Scientist: The target is the energy-coupling factor transporter ATP-binding protein EcfA2 from Lachnospiraceae: MAMLGEPELLILDEPINGLDPSGIVEFRQLLKRLNEEKKITILLSSHILTELQQLATVYGFLSKGRLLEQITAETLHERCTDSVEITVSDVQQYAVFLEEQLSGEGYKVLSDGKIRIVNPKQDIEVYSRLAAEHGIFIRELTRKQASLEAYYMNLKKGGIRDVKLYKK

The starting nanobody, numbered sequentially along its chain, is: QVQLQESGGGLVQAGGSLRLSCAASGSVSSSSIWGWYRQAPGKQREFVAISALDISAYAGSVKGRFTISRDNAKNTVYLQMNSLEPEDTAVYYCNVVANGQRYWGQGTQVTVSA

Structure prediction before any mutation:
């Protein structure tokens, strides 16, 4: 019905509320076709964050009428990715053992000598054992589980309303 | 979506030097890990060197002879290989870990004659 005027912009308020899983899938496909084939920019809101994670290309986090943050879907994925963070007595040597023994792991070396293992493929004990077996002391070891809920709670207390999807 | 291109390989006599280069298409952050690996015929690929932020680290077999460095302005990593031995003969692969993903180059052949 919203397409009768052939708009360049479609604004939808809570459009997936009340849909069952199959209806949500079909709705996502419809929005994708409208965006890609008709070049329609789609702006939508939702308080059901997990249902829209595969749809939006840009996220806006709102609180009390203010935009707290606007980020791409790619950036949000990076911030919500599971990780293990380990701080060791010898970061150079630990990195060598990661490359030699756990070469399938993705990781980053942080400015404070900390290593963040991204999307860890092993149980946390494997990373600590790698250090211990080679005489490397662990100063800090933390598992961070990805959660969109945890992310928005850190931005502010209370509810956050997503502003979803537009094509640039 | 990082694409890597190695260069600088070739034939050299034992005791000689070569400098390998690897350029990335696209942006790599300062937290990304640049690395070199090598694979000799019939052997498994092995770690050679990494460079990340302010650290560099080497496999024991090349420590003191090889030096990794990078030029962030050119999105390029280098491997300076000195005092080459026939055992260093291999295909050398550039590697980047960016945003938790590993990207590999196509490799460049280094051959060290006795």
């Amino acid at each position: 019905m919203a397409m009768l005027g052939e708009p360049e912009l479609l604004i939808l308020d809570e459009p997936i509320n009340g849909l069952d899983p199959s209806g949500i899938v079909e709705f996502r496909q419809l929005l994708k076709r409208l965006n890609e084939e008709k070049k329609i920019t789609i702006l939508l809101s939702s308080h059901i964050l997990t249902e829209l994670q595969q749809l939006a290309t840009v996220y806006g986090f709102l609180s009390k009428g203010r935009l707290l943050e606007q980020i791409t879907a790619e950036t949000l994925h990076e911030r919500c990715t599971d990780s293990v963070e380990i701080t060791v007595s010898d970061v150079q040597q630990y990195a060598v053992f990661l490359e030699e023994q756990l070469s399938g792991e993705g990781y980053k070396v942080l400015s404070d000598g900390k290593i963040r293992i991204v999307n860890p493929k092993q149980d946390i004990e494997v990373y600590s054992r790698l250090a211990a077996e080679h005489g490397i002391f662990i100063r800090e070891l933390t598992r961070k589980q990805a959660s969109l809920e945890a992310y928005y709670m850190n931005l502010k207390k209370g509810g956050i309303r997503d502003v979803k999807l537009y094509k640039k | 979506q990082v694409q890597l291109q190695e260069s600088g390989g070739g034939l050299v006599q034992a005791g000689g030097s070569l400098r390998l280069s690897c350029a990335a298409s696209g942006s790599v952050s300062s937290s990304s890990i640049w690395g070199w690996y090598r694979q000799a015929p019939g052997k498994q690929r092995e770690f050679v060197a990494i460079s990340a932020l302010d650290i560099s680290a080497y496999a024991g077999s090349v420590k003191g002879r090889f030096t990794i460095s990078r030029d962030n302005a050119k999105n390029t990593v280098y491997l300076q290989m000195n005092s080459l031995e026939p055992e260093d003969t291999a295909v050398y692969y550039c590697n980047v870990v960016a945003n938790g993903q590993r990207y590999w180059g196509q490799g460049t052949q280094v051959t060290v004659s006795a």

Colleague: All structures and binding outcomes here are computed rather than measured.

Scientist: The first round is S32D, in CDR1. What happens?

Colleague: It is predicted to bind far better and becomes the baseline. Serine has no stable partner, whereas the negatively charged aspartate forms a salt bridge with target K108, the likely source of the gain. Binder S31 also gains a backbone-to-backbone hydrogen bond with target V109, while binder I33 loses contact with that valine.

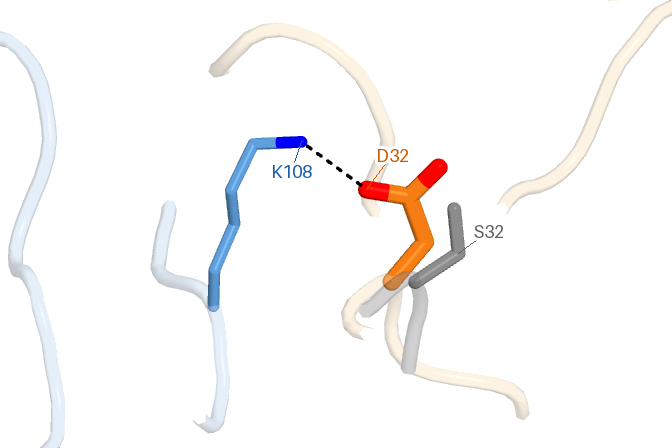
S32D beside target K108, with the old side chain gray, the new one orange and target residues blue. Here and below, any dashes link polar atoms that lie close in one sampled model; a bond that most other predictions lack is treated as absent in the text.

Scientist: What about D32T+I55V, spanning CDR1 and CDR2?

Colleague: Predicted affinity is far lower. The nanobody cannot be placed reliably, so its new contacts are unknown. Threonine lacks the charge that pairs with target K108, and valine shortens a side chain resting against target V91, Q92 and V109. Either could be responsible.

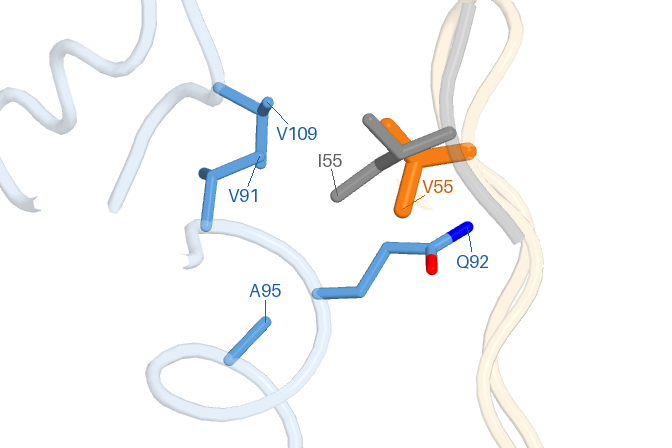
I55V with target V91, Q92, A95 and V109.

Scientist: How does G100T fare in CDR3?

Colleague: It ranks lower. Glycine only grazes target G106 and V118, while threonine sits against V118. That contact doesn't explain the decline.

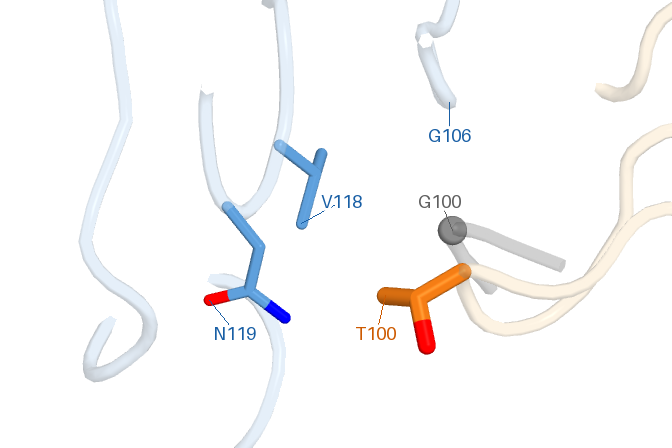
G100T with target G106, V118 and N119.

Scientist: And next door, N99D?

Colleague: Predicted binding is essentially unchanged, so the baseline stays. A glancing contact with target K108 becomes a salt bridge. Binder D32 already pairs with that lysine, so another negative charge may add little.

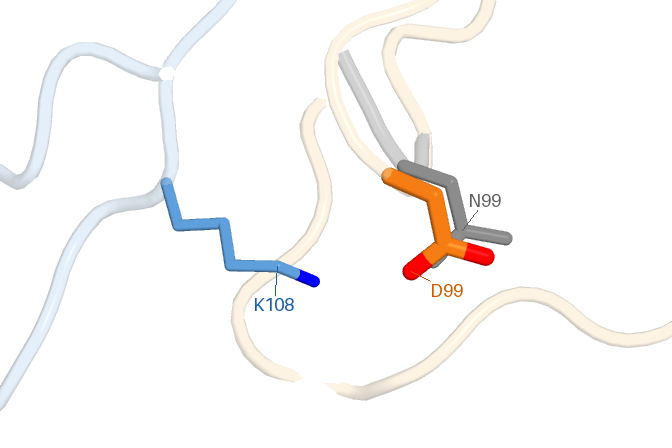
N99D beside target K108.

Scientist: What does L53T+G100Y do?

Colleague: It ranks about level with the baseline and isn't kept. In CDR2, leucine's packing against target V109 and L110 gives way to a hydrogen bond from threonine to the V109 backbone. The tyrosine spreads across target G106, Y107, K108, R116 and V118, hydrogen-bonding to R116. Binder S31 loses its backbone bond, so gains and losses may cancel.

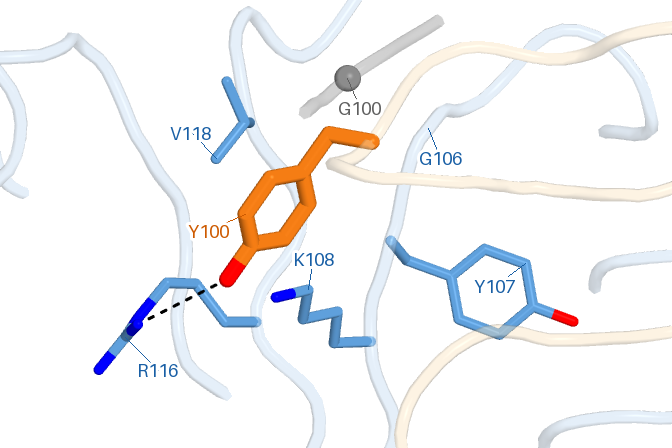
G100Y with target G106, Y107, K108, R116 and V118.

Scientist: And G100Q?

Colleague: The modelled interaction gets weaker. Glutamine hydrogen-bonds to target T81 and lies against it and V118, while binder I33 regains contact with target V109. The contacts again leave the drop unexplained.

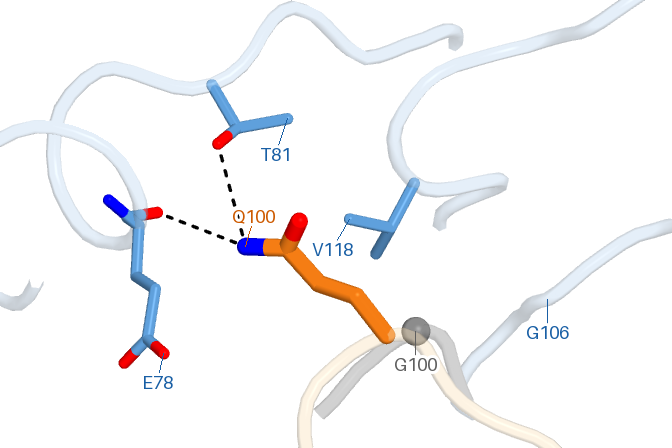
G100Q with target E78, T81, G106 and V118.

Scientist: Back in CDR1, what comes of I33V?

Colleague: This mutation is predicted to boost binding and joins S32D in the baseline. Both side chains rest against target Y107, on a strand. Valine is one carbon smaller and may fit more comfortably, though the contacts show no difference.

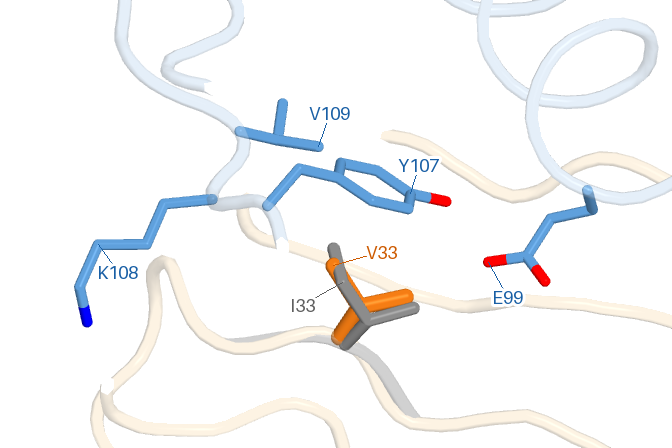
I33V with target E99, Y107, K108 and V109.

Scientist: How about S31I+V97I?

Colleague: Predicted affinity is higher, and both mutations are carried forward. In CDR3, the longer I97 keeps valine's contact with target G106 and also reaches Y107. In CDR1, position 31 loses its backbone bond to target V109 and has no lasting partner, while binder D32 gains packing against target K108. Closer packing plausibly helps, but neither mutation can be credited alone.

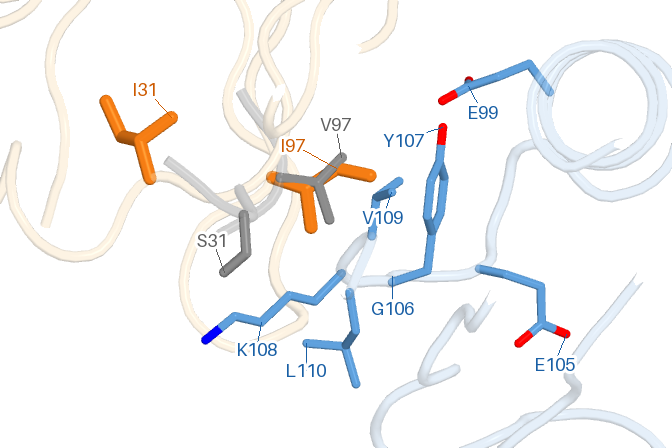
S31I+V97I with target E99, E105, G106, Y107, K108, V109 and L110.

Scientist: What happens with R102M, in CDR3?

Colleague: It is predicted to bind far worse. Arginine forms a salt bridge with target E99 and hydrogen-bonds to the backbone of target loop residues S103 and E105. Methionine's side chain can do neither, which probably explains why no dependable binding arrangement emerges.

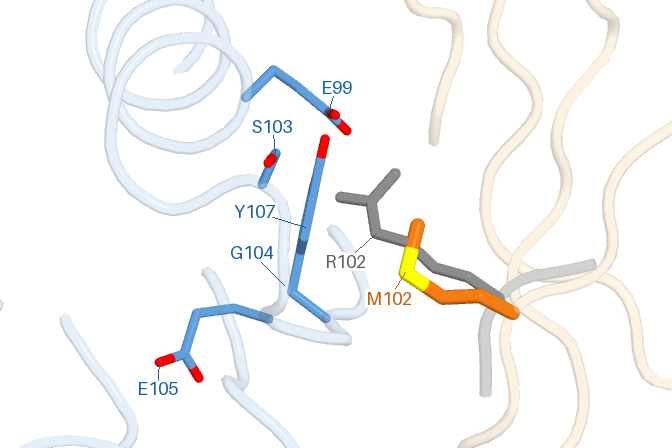
R102M laid onto the earlier design's pose, with target E99, S103, G104, E105 and Y107.

Scientist: And I50F, in CDR2?

Colleague: The modelled interaction gets much weaker. Isoleucine lies against target E99, whereas phenylalanine meets A95 and V96 on the same helix, and binder I55 loses contact with target V91. The rigid ring may be too bulky to let CDR2 settle.

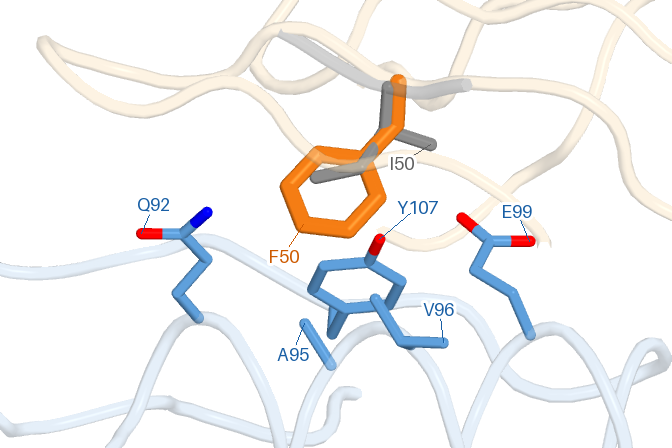
I50F with target Q92, A95, V96, E99 and Y107.

Scientist: What does L53A do?

Colleague: Predicted affinity hardly moves, and the baseline keeps leucine. Alanine still touches target V109 but no longer reaches L110, while binder R102 gains packing against target S103. The L110 contact appears dispensable.

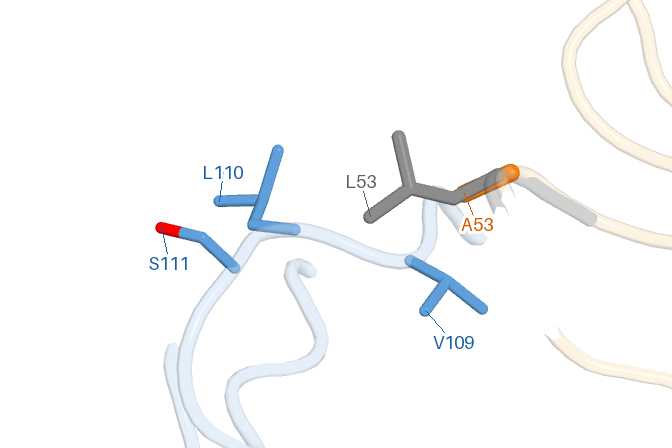
L53A with target V109, L110 and S111.

Scientist: How does I50F+G100N compare?

Colleague: It ranks far lower. Phenylalanine contacts target A95 instead of E99, and asparagine settles against target V118. The nanobody shifts, and its I55 loses target V91 and V109. Since I50F alone causes a large predicted loss, it may account for this one.

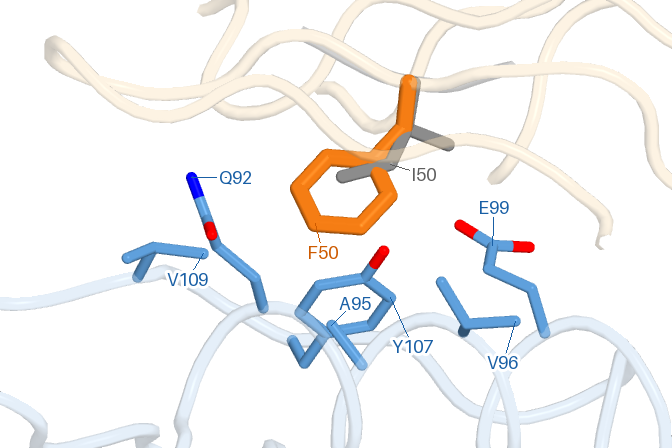
I50F with target Q92, A95, V96, E99, Y107 and V109.

Scientist: And A57G, further along CDR2?

Colleague: It is predicted to bind about as well, and isn't adopted. Alanine's packing against target Q92 becomes a light brush with Q92 and V96, while binder I50 picks up target A95. The methyl group seems to matter little.

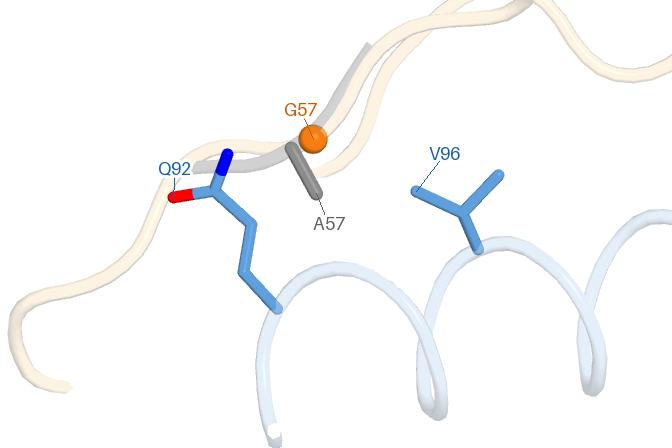
A57G with target Q92 and V96.

Scientist: What about I50F+L53F?

Colleague: The pair is predicted to diminish binding sharply. Rings replace the aliphatic side chains that meet target E99, V109 and L110, and the model finds no trustworthy placement. That fits the earlier I50F rounds but reveals little about L53F itself.

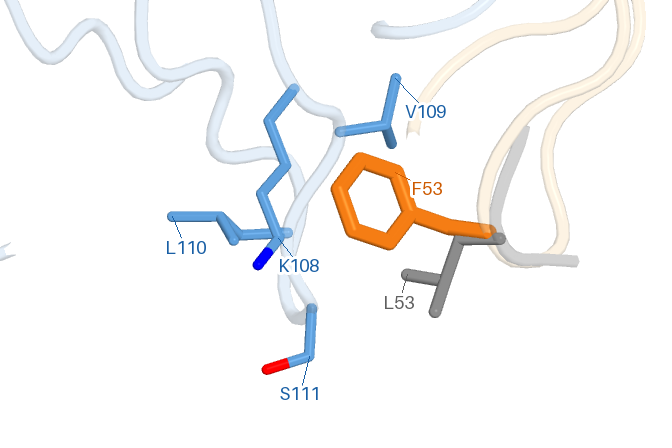
L53F laid onto the earlier design's pose, with target K108, V109, L110 and S111.

Scientist: What comes of I55W+R102H?

Colleague: Predicted affinity is much lower. Tryptophan retains isoleucine's target partners, V91, Q92 and V109. Histidine, shorter than arginine and mostly neutral, keeps the bond to the target's E105 backbone but loses the S103 bond and the E99 salt bridge. The nanobody also moves, breaking hydrogen bonds from its Y37 to the target's E99 backbone and from its S56 backbone to target Q92. Given R102M, losing arginine is a likely cause, though tryptophan's bulk may contribute.

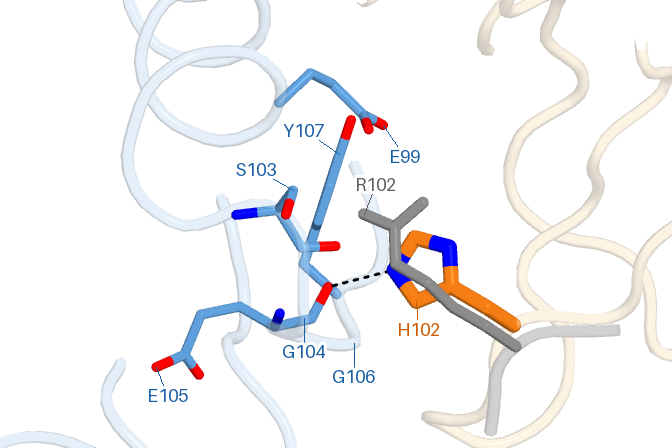
R102H with target E99, S103, G104, E105, G106 and Y107.

Scientist: And S56I+I97W?

Colleague: That design is predicted to bind worse. Position 56, in CDR2, loses its backbone hydrogen bond to target Q92 and only skims that residue. Tryptophan adds target E105 to the contacts with G106 and Y107, and binder I50 gains target A95. However, binder D32 loses its salt bridge with target K108, and binder R102 its bond to the target's E105 backbone. The polar losses may outweigh the added packing, but the mutations' effects can't be separated.

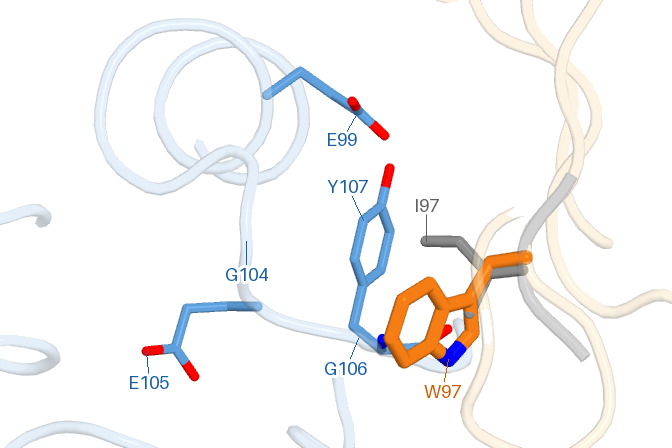
I97W with target E99, G104, E105, G106 and Y107.

Scientist: Which design ranks highest overall?

Colleague: The one carrying S31I+S32D+I33V+V97I. It is predicted to bind far better than the starting nanobody, with a confidently modelled interface: QVQLQESGGGLVQAGGSLRLSCAASGSVSSIDVWGWYRQAPGKQREFVAISALDISAYAGSVKGRFTISRDNAKNTVYLQMNSLEPEDTAVYYCNVIANGQRYWGQGTQVTVSA

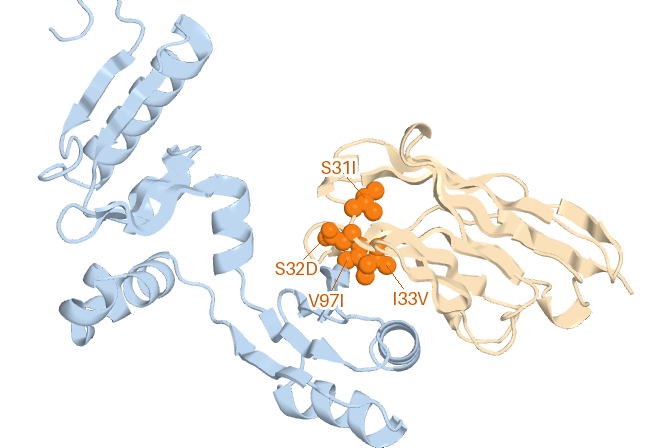
The whole final complex, with the target pale blue, the binder pale orange and side chains that differ from the start as orange spheres.

Scientist: So what does this target want from a binder?

Colleague: The predictions favor complementary charges: aspartate at binder position 32 for target K108, and arginine at binder position 102 for target E99 and the backbone of the adjoining loop.

Around those, they favor moderately sized aliphatic side chains. Binder V33 and I97 cover target Y107, binder I50 lies against target E99, and binder I55 spans target V91, Q92 and V109. The binder's framework Y37 and F47 engage the target helix around E99, its A52 meets target V109, and its S56 backbone bonds to target Q92, though no round isolates their contributions. Binder positions 53 and 57 tolerate smaller residues.

The predictions argue against phenylalanine at binder position 50, replacing R102, and threonine or glutamine in place of G100. Extra contacts alone don't reliably raise predicted affinity, so the favored changes refine the packing while keeping the charge pairs intact.